The site on this DUF2461 domain-containing protein poses a problem of mixed chemistry. Aromatic and methionine side chains lie along its strands, with acidic, basic and polar groups close by, so a binder has to cover greasy surface without stranding groups that would rather be in water.

Target sequence: MSYFTPEYLKFFRGLAKNNSKTWFEANRERYENEVKKPFAAFVEQMIARIHAEDAEVRISAKEAIFRINRDVRFSKDKTPYKTHMAALISPAGRADHETPGFYLQFGADMVMLAGGVYTPANESVYRIRRAIVNHPKEFQALLQDKEFKKKYVTLQGEANKVLPGEFKEAALQQPLLANKQFYYAAELEAATILKKNLPEFLMQYCRAGRGMNAFLKRALGK

Starting nanobody (VHH) sequence: QVQLVETGGGLVQPGGSLRLSCTASGFTLGFFPTNWVRQAPGKGLEWLSGITGQLGITYYADSVKGRFTISRDNAKNTLYLQMNSLQPDDTAVYFCAKEPSGFLEEFLPSGKTIWGQGTQVTVSS

Co-folded model of the target and the binder:
Amino acid sequence: MSYFTPEYLKFFRGLAKNNSKTWFEANRERYENEVKKPFAAFVEQMIARIHAEDAEVRISAKEAIFRINRDVRFSKDKTPYKTHMAALISPAGRADHETPGFYLQFGADMVMLAGGVYTPANESVYRIRRAIVNHPKEFQALLQDKEFKKKYVTLQGEANKVLPGEFKEAALQQPLLANKQFYYAAELEAATILKKNLPEFLMQYCRAGRGMNAFLKRALGK
Amino acid sequence: QVQLVETGGGLVQPGGSLRLSCTASGFTLGFFPTNWVRQAPGKGLEWLSGITGQLGITYYADSVKGRFTISRDNAKNTLYLQMNSLQPDDTAVYFCAKEPSGFLEEFLPSGKTIWGQGTQVTVSS
């Protein structure tokens, strides 16, 4: 029925105000019962629905779900915990961030849904640019797809200032060629997680990005 | 190259108004949290106002609530700060700042805030 209760959001609001090991340990039962277990059960439902439409997606929730602990080794922000749960539902899960899939993140501030290729290596950027140059009408049609535009608006990413010469002319016709990241994302209100039809609702977002993900997967040979 | 450029500062009399602009290049402004921050002479940074990414939820420091309004124009890739009822203690250099997207933390654990160069606002008789 409902997959989450308001206690999910209350936990993360509290964690955001008191992001410490002491507070987390004092509230661990809330985390386990109202956050971790419900999120894992929900991700299992999403994996099953995505697998039914894309047989390549055959991962467990464990492989899809990110840890709640932050990696603070290289961060100025030393708070030990994320203020959300997140999963990447893809053939590779969280092990390979370049394989496009369906990313979801449930926090107190918002729901984030995303796809595409977030932090590609230089070789991957080159391959994606080559695919756009070689299939410009297909790429443009994916950007103009009604559901993709409605839900995600366009592809996002930082752009390179200087492009190799082989891409300069094509970039005049398709400025997104300059991007060094090729992802899309949607932000929804945090209370969205309280919907009774949440899996069906989120599948619309998954389907809306599927064409772009397929284009990117082919470009990367994945 | 990711860049923010503030404009619209200047000299204004007490009680007056100014609108600051912050134009972004190299990224789409409306997808990221962005803020206005000021630094008065000899003082530290003071956060004034912020707007979230796509949802566009706005927040204000108590010191400017009711007088300042944050907004943005996605077509122009520009963030604004409308400042009304200005007083001499509003004199400062005003900066806009882009925060990293929270979801990229799963993929880029050390995102950085990007700052503009600032624009001077002076409130004097």

Residues are numbered sequentially along each chain, not by an antibody scheme. All structures are computed, and each change in binding is a model's estimate rather than a measurement.

The starting binder reaches the target's aromatic residues through CDR3, while Q54 and L55 in CDR2 hydrogen-bond to the target strand at A185 and E187.

The first variant makes three CDR3 replacements, S101V, F107K and S110W. Originally S101 grazes target M112, F107 rests against target F66, H97, Y103 and Y118, and S110 lies on target F74. Predicted binding is far worse than that of the starting design. No reliable pose emerges, but a charged lysine is plausibly a poor substitute for a ring among aromatic neighbors.

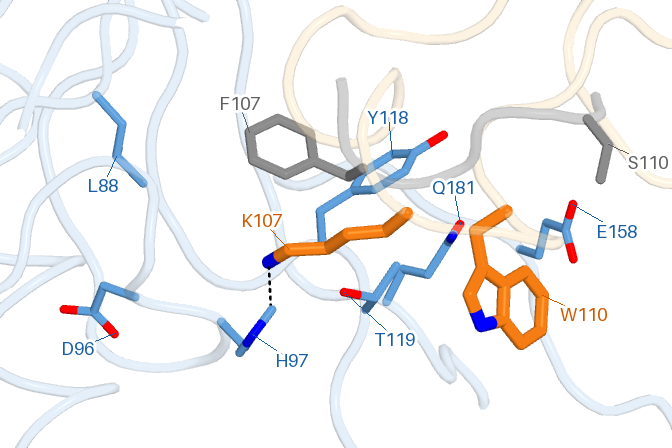
F107K and S110W are shown with old side chains in gray, new ones in orange, and target residues, including H97, Y118 and T119, in blue. These views use one predicted model apiece and draw its polar contacts as dashes; the description keeps to bonds found in a majority of the models.

Next come F31Y, Q54Y and F103L. F31 in CDR1 covers target V153, T154 and Q156, Q54 holds the strand from A185 to E187, and F103 in CDR3 nestles among target Y103, M112, A114, Y118, Y183 and A185. The variant is expected to leave the binder much less able to bind. Its placement is uncertain, though leucine may fill the F103 pocket incompletely.

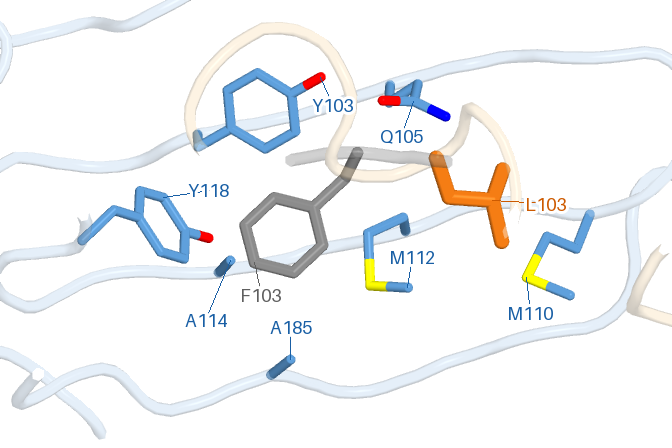
F103L is shown among target Y103, M112, A114 and Y118.

G102S, E105K and F107I alter CDR3 where G102 brushes target Q105, E105 forms a salt bridge with target R70, and F107 meets the aromatic cluster. The computed result is approximate parity with the starting design, which is retained. I107 keeps target H97, Y103 and Y118 but loses F66, K105 meets target H84 and Q105, and S102 has no steady partner. Binder F103 gives up some packing while L104 gains some, so the changes may offset one another.

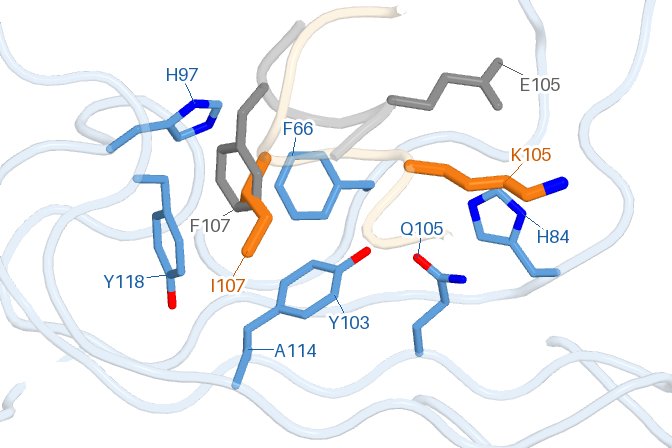
F107I and E105K are shown with target H84, H97, Y103, Q105 and Y118.

F31H, L55H, E106D and S110F span all three CDRs. F31 and S110 have their original partners, and L55 lies along target E187 to E189. E106 contacts target F66, A86 and Y103, with a salt bridge to K82 and a hydrogen bond to H84. The combination is predicted to be a large setback. Without a trustworthy pose, the shorter reach of aspartate cannot be separated from the other changes.

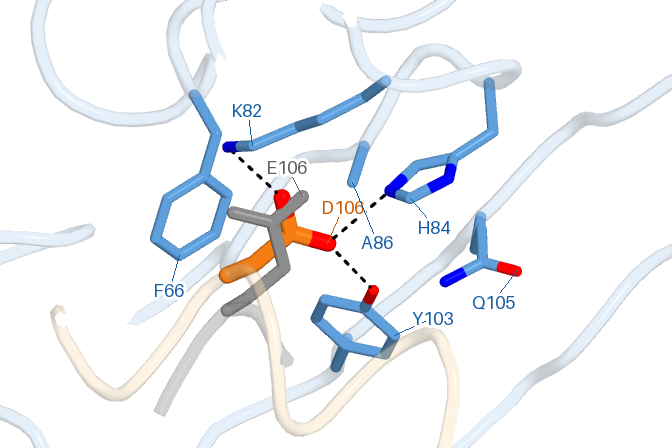
E106D is shown beside target F66, K82, H84 and Y103.

Another variant combines G26P, F31S, G102K and F103L. G26 in CDR1 skims target G157 to A159 and G102 skims target Q105, while both phenylalanines supply packing. The modelled complex binds less tightly than the starting one. Its geometry is unresolved, but removing two rings probably sacrifices nonpolar contact.

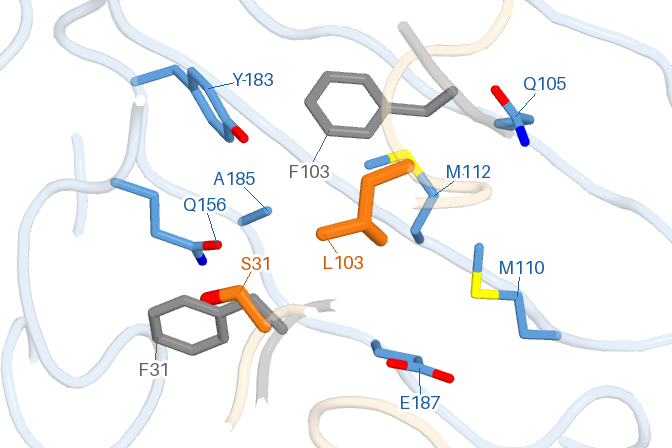
F103L and F31S are shown with target M112, Q156, Y183 and A185.

G26T, L55R and F103T change the glycine near target A159, the leucine along target L188 and the ring against target M112. Binding after these replacements is predicted to be far worse than at the start. No dependable pose is available, although small, polar threonine seems ill suited to the space that F103 fills.

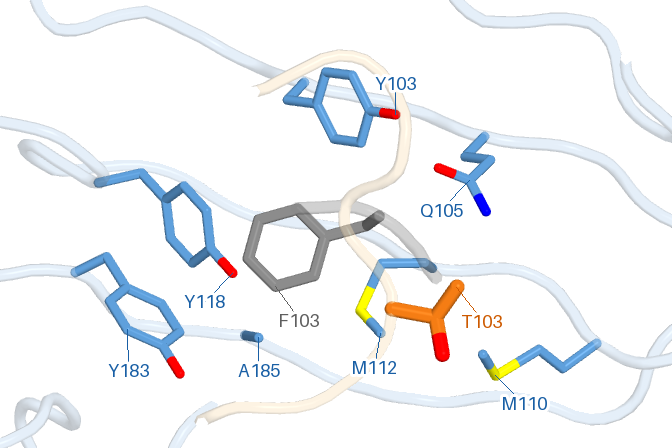
F103T is shown among target Y103, M112, Y118 and Y183.

L55S, S101I, F107Q and P109S affect the strand contact of L55, the aromatic packing of F107, and the light touches of S101 on target M112 and P109 on target D71. This variant is expected to be far less able to bind, so the starting design stays. The binder cannot be placed with confidence, and making two nonpolar contact residues polar is one possible cause.

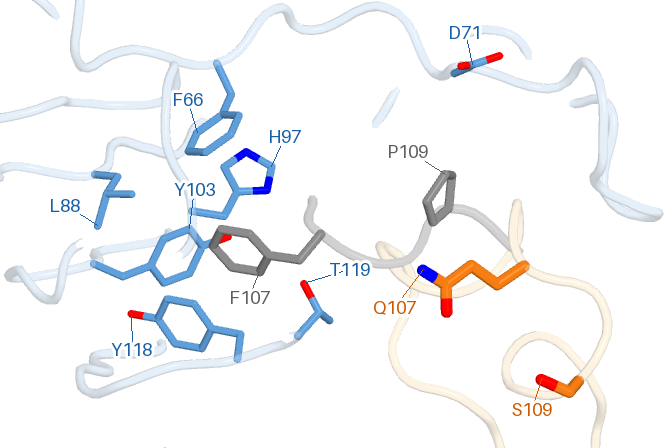
F107Q and P109S, laid onto the earlier design's pose, are shown near target F66, D71, H97 and Y118.

F31Y, F32Y, I57K and S101P follow. F31 covers target V153, T154 and Q156, F32 in CDR1 only grazes target Y183, I57 in CDR2 has no steady partner, and S101 grazes target M112. The predicted result is a gain over the starting design, and all four replacements are carried forward. Y32 hydrogen-bonds to target Y183, while K57 forms a salt bridge with target E189 and a hydrogen bond to the backbone of D109. Y31 keeps only target Q156, P101 brushes Y183, and L55 leaves E189. Elsewhere, binder G26 gains a backbone hydrogen bond with target A159, and binder K98 pairs with target E158. The new polar links probably help, and proline may stiffen CDR3, but no single replacement can be credited.

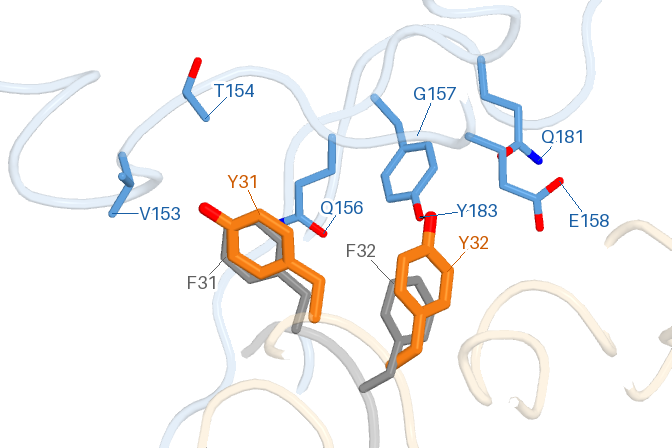
F31Y and F32Y are shown with target V153, T154, Q156 and Y183.

On that design, G102S, E106V and F107I replace the glycine near target Q105, the glutamate bonded to target K82 and H84, and the ring in the aromatic cluster. The set is predicted to be an improvement and becomes the best design so far. S102 hydrogen-bonds to target Q105, V106 rests on target F66, K82 and Y103, and I107 on target H97, Y103 and Y118. Binder L104 gains target Y183, while E105 loses its salt bridge to R70 and L108 leaves T119. Valine may suit this partly aromatic spot because burying a carboxylate means stripping away its water. G102S and F107I gave no net gain earlier, which points toward E106V, although their companions and background differed.

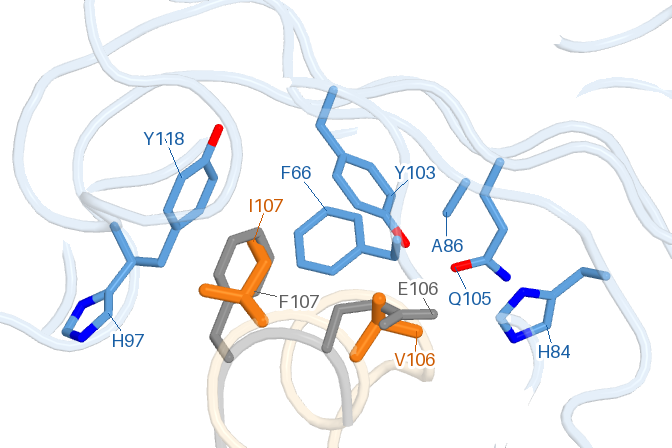
E106V and F107I are shown with target F66, H84, H97, Y103 and Y118.

F103H, V106E and L108T all make CDR3 more polar, where F103 fills its pocket, V106 lies against target F66, K82 and Y103, and L108 now touches target H97. The modelled complex binds much less tightly than that of the best design so far. E106 regains its bonds to target K82 and H84, and binder E105 again pairs with R70. However, H103 loses target A114, T108 has no steady partner, and neighboring CDR3 packing thins. The restored salt bridges apparently do not repay the loss of nonpolar contact.

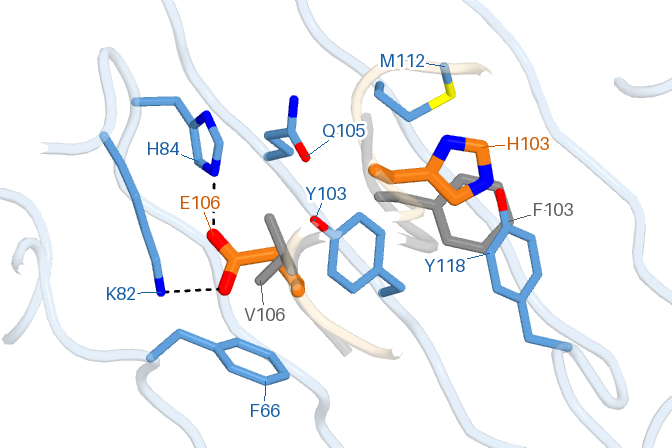
V106E and F103H are shown with target F66, K82, H84, Y103 and M112.

Y32P, L104P, I107F and L108V replace the tyrosine bonded to target Y183 and three aliphatic CDR3 residues that together cover target H97, Y103, Y118 and Y183. Predicted binding is worse than that of the best design so far. P32 has no steady contact, P104 moves to target H84, F107 lies on target Y118 and Y183, and V108 just reaches target T119. The restored ring sits differently from the original, suggesting a rearranged loop rather than a simple dislike of phenylalanine.

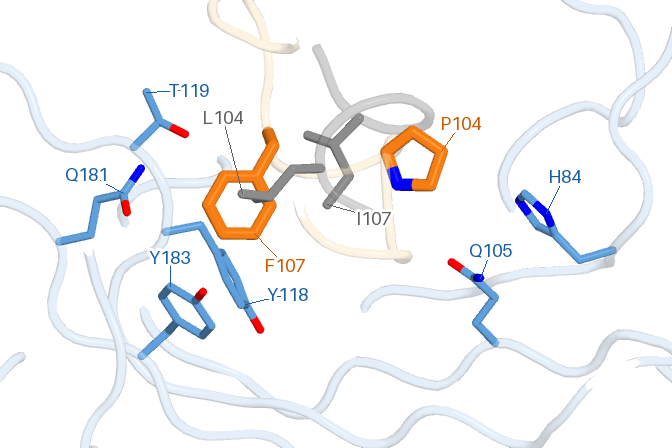
I107F and L104P, with the old binder laid onto the new pose, are shown near target H84, Y118 and Y183.

F103H and V106E are next joined by G111R, at a CDR3 glycine that skims target F74, while the other two positions both start against target Y103. The variant is expected to leave the binder far less able to bind than the best design so far. H103 shifts to target M110 and M112, with a backbone hydrogen bond to Q105. E106 again bonds to target K82 and H84, and R111 finds no lasting partner. Withdrawal from the target's tyrosines at binder position 103 may contribute to the loss.

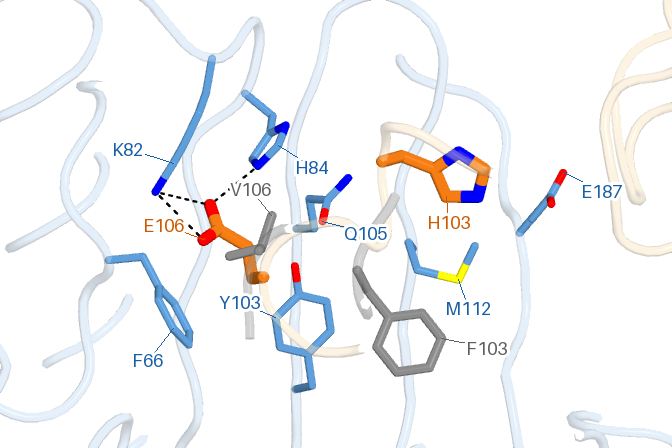
V106E and F103H are shown near target K82, H84, Q105 and M112.

Y31F, S102T and V106E alter the contact with target Q156, the hydrogen bond to target Q105 and the packing beside target F66. The computed result is a large loss relative to the best design so far. F31 and E106 recover their original contacts, but T102 scarcely reaches target Q105, and binder L104 and P109 lose target Y118 and D71, respectively. Since F103 is retained, the glutamate, threonine's extra methyl group, or both may be unsettling CDR3.

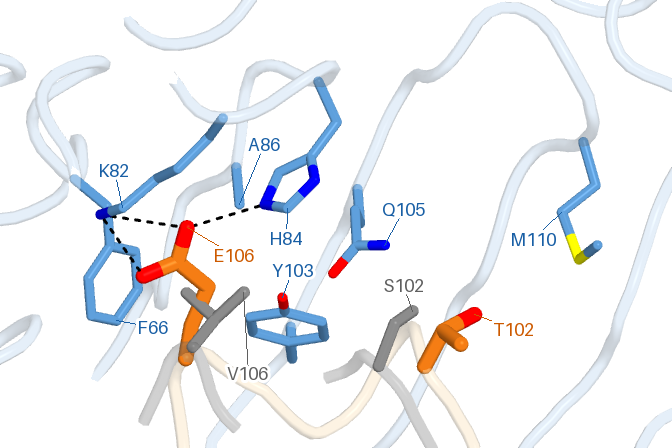
V106E and S102T are shown with target F66, K82, H84 and Q105.

Y32F, V106E, L108S and P109G change residues whose target partners include Y183, F66, H97 and D71, respectively. Together they are predicted to be a setback against the best design so far. F32 lacks the hydroxyl to bond to target Y183, S108 only brushes target T119, and G109 makes no steady contact. E106 restores its polar bonds, which again seem insufficient compensation.

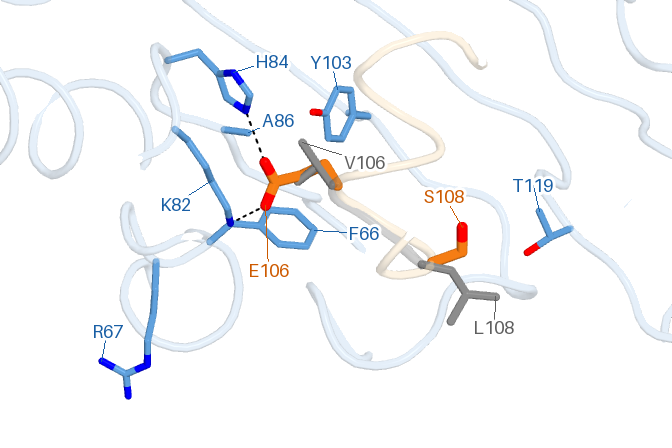
V106E and L108S are shown with target F66, K82, H84 and T119.

G53K, F103E, V106Y and S110Y involve G53 in CDR2, which grazes target E187, S110, which now grazes target F74, and the two residues seated against target Y103. The complex is predicted to bind far less tightly than that of the best design so far. There is no credible pose to inspect, but a charge in the F103 pocket and a bulky ring in place of valine are both plausible liabilities.

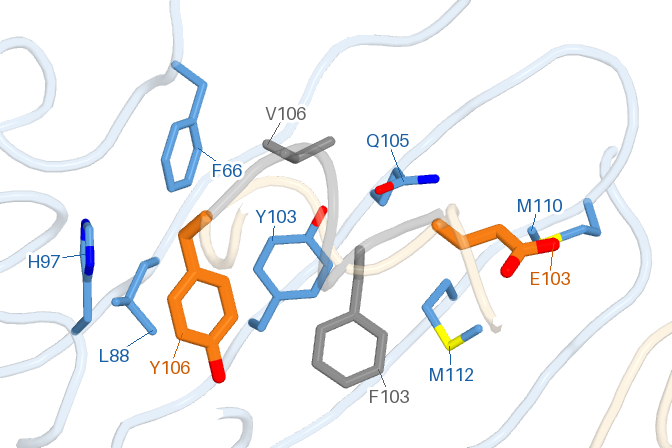
F103E and V106Y are shown with target F66, H97, Y103 and M112.

The best design overall carries F31Y, F32Y, I57K, S101P, G102S, E106V and F107I. It is predicted to bind far better than the starting design, with moderate confidence in the modelled interface.

Final sequence: QVQLVETGGGLVQPGGSLRLSCTASGFTLGYYPTNWVRQAPGKGLEWLSGITGQLGKTYYADSVKGRFTISRDNAKNTLYLQMNSLQPDDTAVYFCAKEPPSFLEVILPSGKTIWGQGTQVTVSS

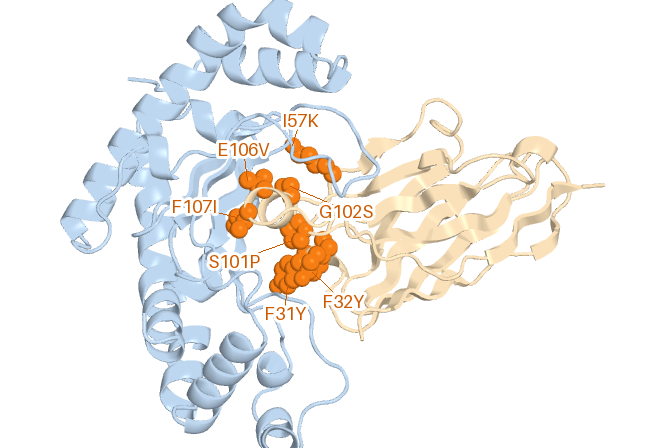
The whole final complex is shown with the target in pale blue, the binder in pale orange, and side chains that differ from the start as orange spheres.

The predictions favor a nonpolar CDR3 core. Binder F103 occupies the pocket around target Y103, M112, Y118 and Y183, supported by L104, a compact V106, I107 and L108. Around that core they favor well-matched polar side chains: binder Y32 to target Y183, S102 to Q105, K57 to E189 and K98 to E158. Binder Q54 and L55 hold the target strand, and the backbone of G26 meets target A159.

The predictions discourage replacing F103, since every variant with leucine, threonine, histidine or glutamate there fares worse. They also discourage lysine or glutamine at binder position 107, replacing L55, shrinking L108, and returning glutamate to position 106 merely for its salt bridge. Because every replacement comes in a group, these preferences are inferences from shared patterns rather than isolated effects.